Side-chain swaps in a nanobody against a Maritimibacter protein

The target is the beta-lactamase hydrolase-like protein phosphatase-like domain-containing protein from Maritimibacter.

Target sequence: MHMNKLDDKVTVSPQIAVTDVAEIAAQGYTGLMCNRPDGEDPGQPTWAEIEAAAKEAGLKTYFLPVQSRPEAESAAEGFAAAMDENDQLFAYCRSGTRCQLIYQAAKARA

Starting nanobody, numbered sequentially along the chain: DVQLVESGGGLVQPGGSLRLSCAASGFTFSTYVMSWFRQAPGKEREFIGAIQPKSGKTYYAVSEKGRFTISRDNSKNTLYLQMNSLRPEDTAVYYCAAVNNRSVRLKFQREIYWGQGTLVTVSS

All structures and effects here come from predicting and comparing interfaces, and none is measured.

1. N101->P changes a CDR3 residue of the binder that rests against target T30 and G58 and hydrogen-bonds to both backbones. The predicted consequence is much weaker binding than the starting design. No reliable pose emerges, plausibly because proline cannot donate those bonds and also constrains the loop.

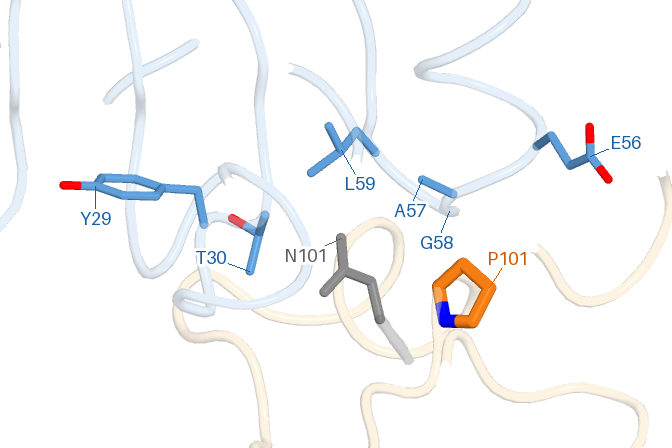
N101->P is overlaid on the earlier pose near target T30 and G58, with the old side chain gray, the new one orange and target residues blue. These views use one predicted model apiece and draw its polar contacts as dashes; the text follows the consensus of the predictions, so the two can differ.

2. I112->F enlarges a CDR3 side chain that only grazes target A26, Q27 and G28. Modelled engagement of the target wanes. The binder's placement becomes uncertain, and my guess is that a rigid ring fits poorly where this target helix ends.

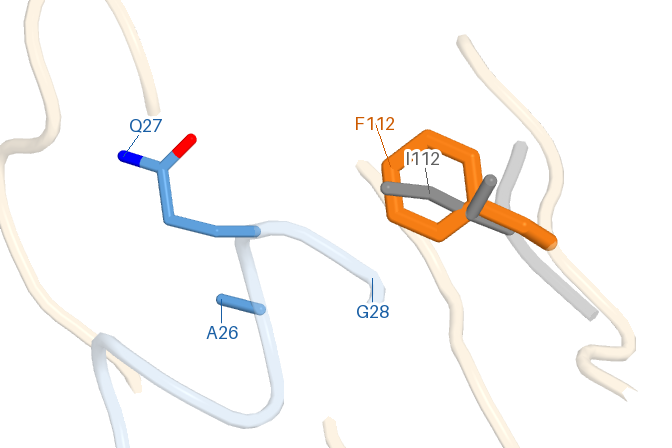
I112->F is shown beside target A26, Q27 and G28.

3. R110->E reverses the charge of a CDR3 residue lying against target G28. What this does to predicted binding is weaken it sharply. There is no dependable pose to inspect, but the new carboxylate may be repelled by nearby target D87.

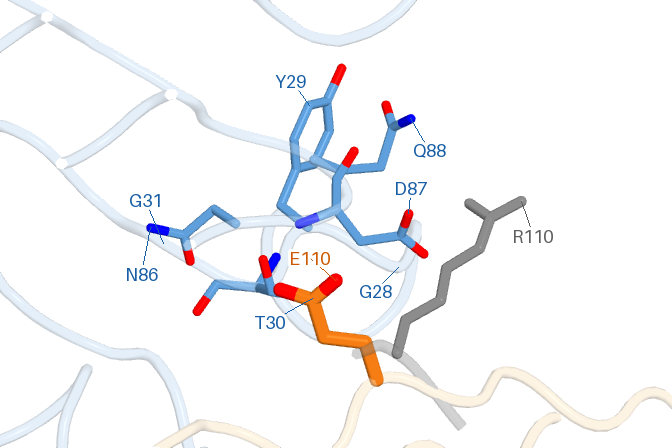
R110->E is overlaid on the earlier pose near target G28, D87 and Q88.

4. K107->L removes a positive charge from CDR3, where the lysine brushes target D84 and E85. The expected consequence is a large loss of binding. The complex is left unresolved. Even with so little direct contact, this acidic patch probably suits a polar neighbor better than a greasy one.

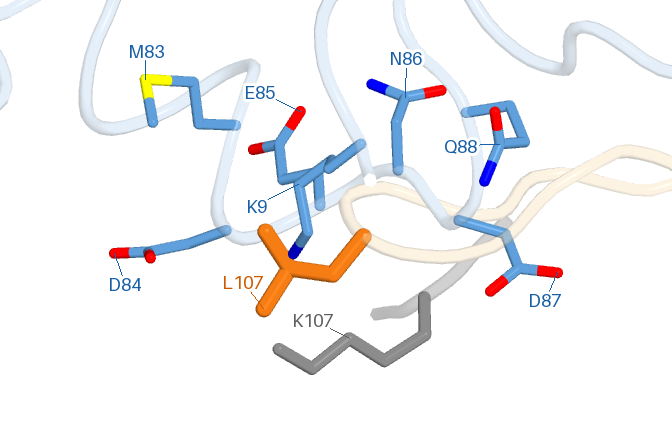
K107->L is overlaid on the earlier pose near target D84 and E85.

5. V99->I adds one carbon to a CDR3 side chain nestled against target A26. Computed engagement drops. No clear binding arrangement appears, so I can only infer that valine already fills the available room.

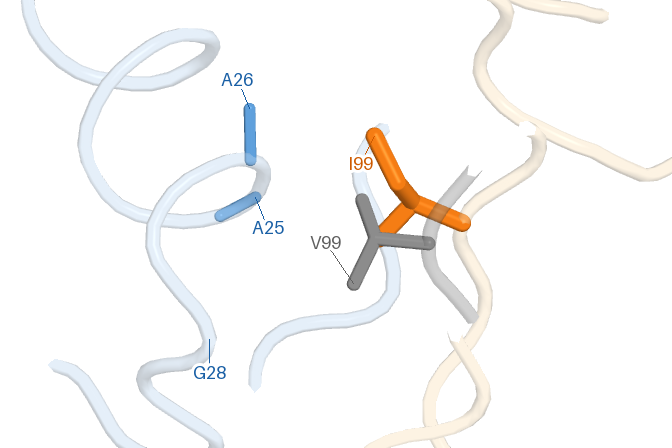
V99->I is shown with target A25, A26 and G28.

6. R110->L puts a hydrophobic residue in place of the binder arginine that leans on target G28. The swap is predicted to weaken binding greatly, and the pose is unreliable. Since leucine is neutral, repulsion cannot explain this one. Its branched bulk may sit badly against the target's loops.

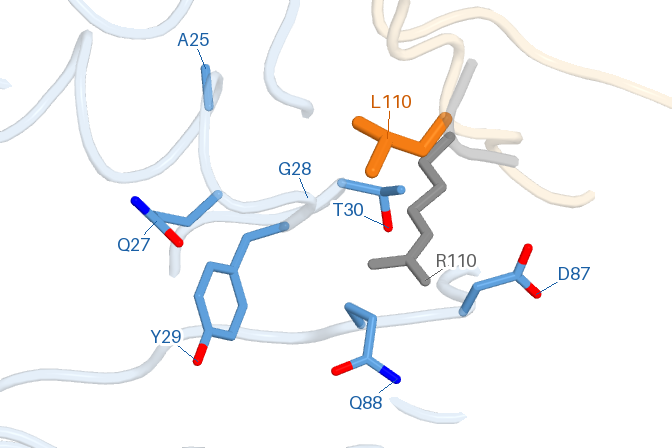
R110->L is shown near target G28, D87 and Q88.

7. S55->W replaces a CDR2 serine that hydrogen-bonds to target E56 through both backbone and side chain. The modelled consequence is weaker binding, so the start remains the best design so far. This candidate has no trustworthy pose, and either the missing hydroxyl or the large indole could be responsible.

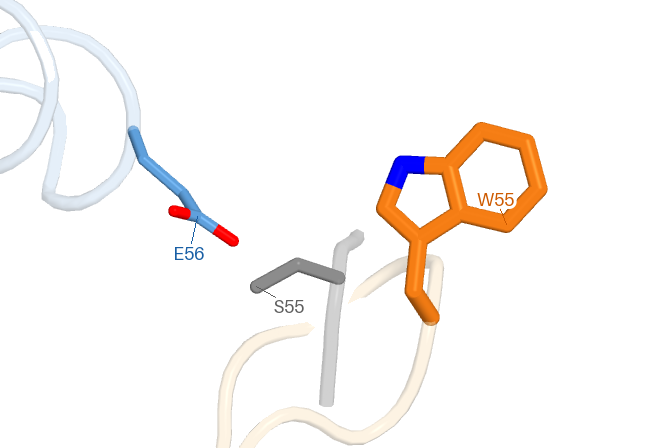
S55->W is shown next to target E56.

8. N101->E puts an acid where the binder's amide bonds to the backbone of target T30 and G58. Predicted engagement falls steeply, with no settled placement. Glutamate, like proline, lacks a side-chain hydrogen-bond donor, which suggests that the target backbone needs one here.

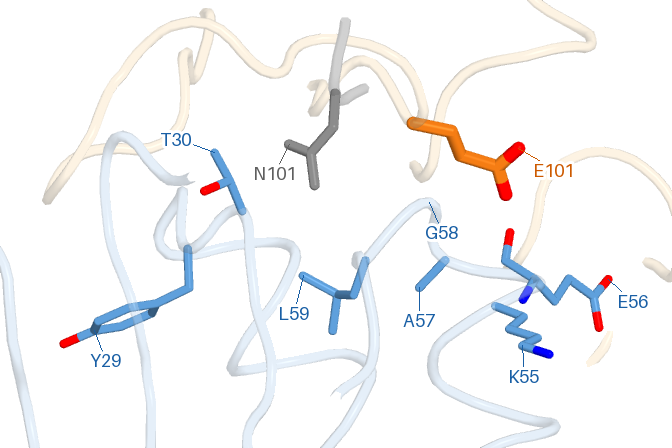
N101->E is overlaid on the earlier pose near target T30, E56 and G58.

9. Q52->L exchanges a polar CDR2 residue, in contact with target E56 and A57, for a nonpolar one. What it does to computed binding is strengthen it greatly, and this becomes the best design so far. Leucine touches the same helical residues, and probably covers A57 and the carbon stem of E56 without the cost of burying an amide. Elsewhere, binder R110 reaches target Q88, while binder F108 loses a backbone hydrogen bond to target T30.

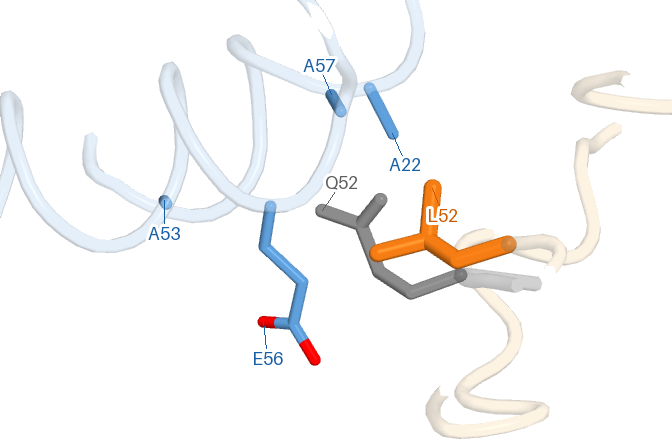
Q52->L is shown with target A22, A53, E56 and A57.

10. R110->E is now made with L52 in place, where the binder's arginine touches target G28 and Q88. The predicted consequence is far weaker binding than the best design so far. Again no pose is convincing, so the improved CDR2 apparently cannot offset an acid near target D87.

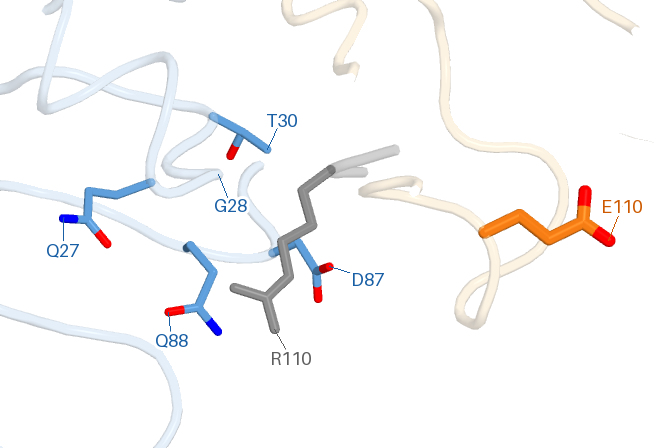
R110->E is overlaid on the earlier pose near target G28, T30, D87 and Q88.

11. F108->T shrinks a CDR3 residue that lies against target K60 and E85 and pairs its backbone with those of E85 and D87. Modelled engagement declines. Threonine keeps the backbone bonds but touches target T30 instead, suggesting that the ring's coverage matters in its own right. Other shifts may contribute: binder N101 loses its bond to target T30, binder R110 leaves target Q88, and binder K107 approaches the like charge of target K9.

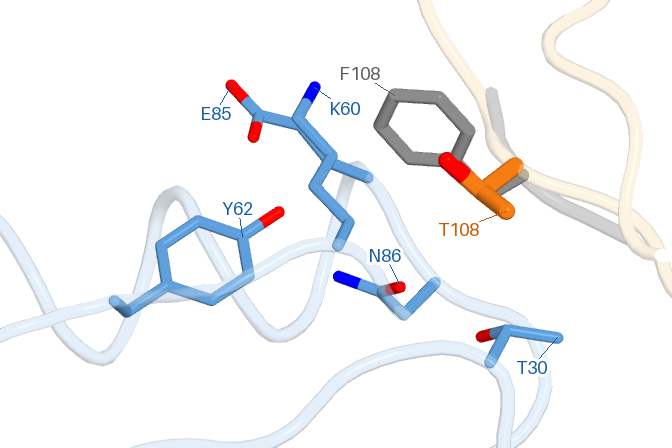
F108->T is shown among target T30, K60, Y62 and E85.

12. V33->L lengthens a CDR1 side chain that, in the L52 design, hardly reaches target A57. The swap is expected to strengthen binding and is carried forward with L52. Leucine settles against both A26 and A57 of the target, so the extra reach likely fills a hydrophobic gap between their helices.

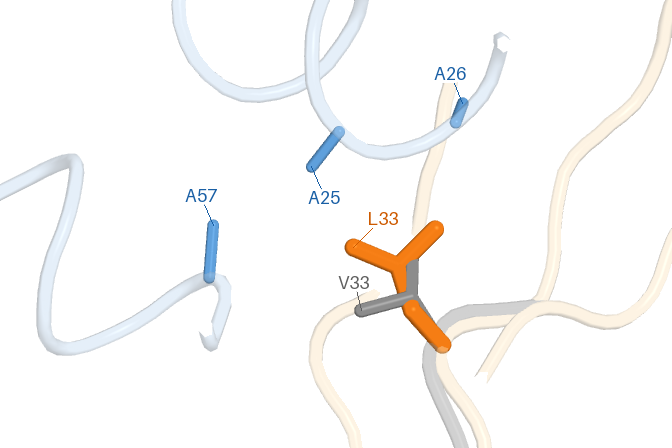
V33->L is shown with target A25, A26 and A57.

13. F108->Y adds a hydroxyl to the binder ring, which now contacts target K60, E85 and N86. The computed consequence is essentially preserved binding, and phenylalanine stays. Tyrosine loses the N86 contact but retains K60, E85 and the backbone pairing. Together with the threonine candidate, this points to the aromatic ring as the useful feature.

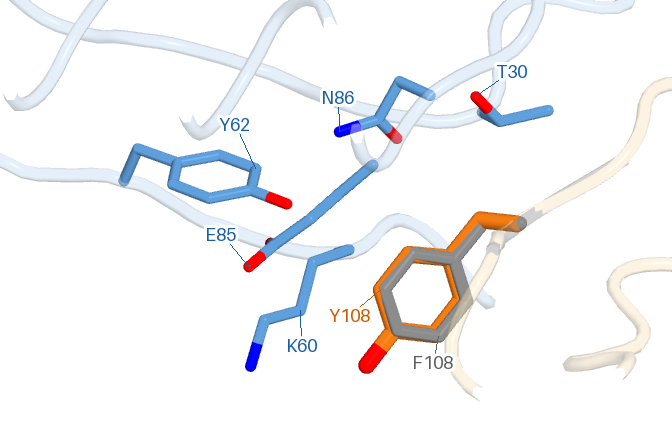
F108->Y is shown among target K60, E85 and N86.

14. K107->N neutralizes a binder lysine that forms a salt bridge with target D84 in the best design so far. Predicted engagement persists about unchanged, and lysine is kept. Asparagine rests against target E85, while binder N101 loses its contact and hydrogen bond with target T30. The salt bridge seems dispensable, so the earlier leucine result may reflect lost polarity more than lost charge, though the backgrounds differ.

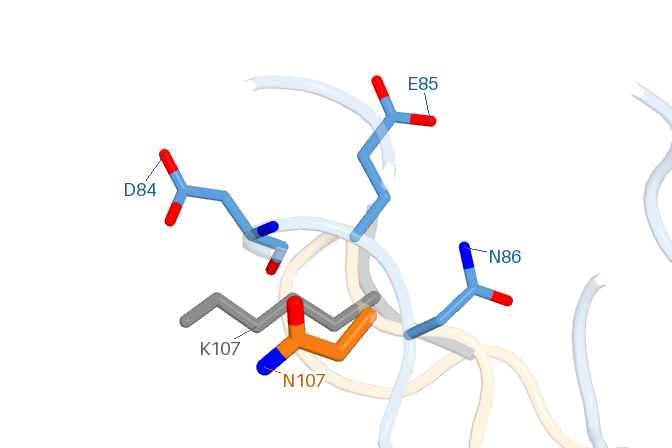
K107->N is shown beside target D84, E85 and N86.

15. S35->R puts a long, charged side chain in CDR1, where serine just skims target A26. What this does to modelled binding is weaken it severely. The binder finds no definite position, probably because arginine is too large and too polar for the space around that alanine.

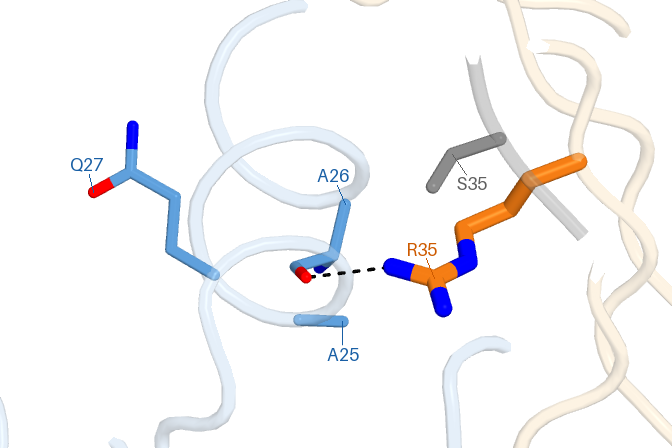
S35->R is shown near target A25, A26 and Q27.

16. R110->A trims the binder arginine, which at this point touches target G28 and Q88 and hydrogen-bonds through its backbone to D87. The predicted consequence is stronger binding, and the swap is kept. Alanine retains only the G28 contact, while binder F108 gains a contact with target T30. Positive charge is evidently unnecessary in this background. A methyl group may let the loop settle without leucine's bulk or glutamate's charge.

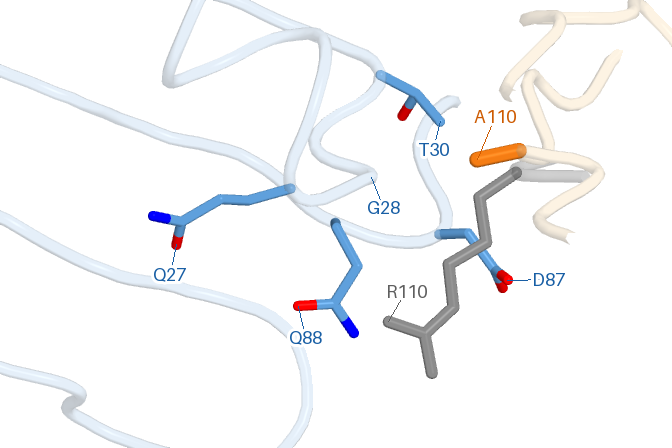
R110->A is shown near target G28, T30, D87 and Q88.

The best design overall combines Q52->L, V33->L and R110->A. It has a confidently modelled interface and is predicted to bind far better than the start.

Final sequence: DVQLVESGGGLVQPGGSLRLSCAASGFTFSTYLMSWFRQAPGKEREFIGAILPKSGKTYYAVSEKGRFTISRDNSKNTLYLQMNSLRPEDTAVYYCAAVNNRSVRLKFQAEIYWGQGTLVTVSS

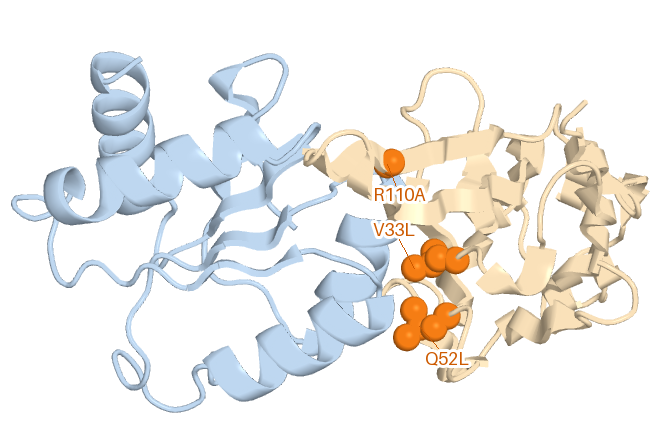
The final complex shows the target in pale blue and the binder in pale orange, with side chains that differ from the start as orange spheres.

Over the target's helices, the predictions favor fitted hydrophobic cover of A26 and A57, with leucine at binder positions 33 and 52. Binder F37, F47 and Y59 extend that cover along the target helix from T19 to Q27, although no candidate tests them. Target E56 takes polar partners: binder K57 forms a salt bridge with it in the final model, and serine is preferred to tryptophan at binder position 55.

Along the target's loops, the predictions favor a CDR3 with asparagine at 101 to bond to the target backbone, and an aromatic residue at 108 whose backbone pairs with target E85 and D87. They also favor a polar residue at binder position 107 and a small alanine at 110. The binder swaps they argue against are extra bulk at 35, 55, 99 or 112, proline or glutamate at 101, leucine at 107, threonine at 108, and leucine or glutamate at 110.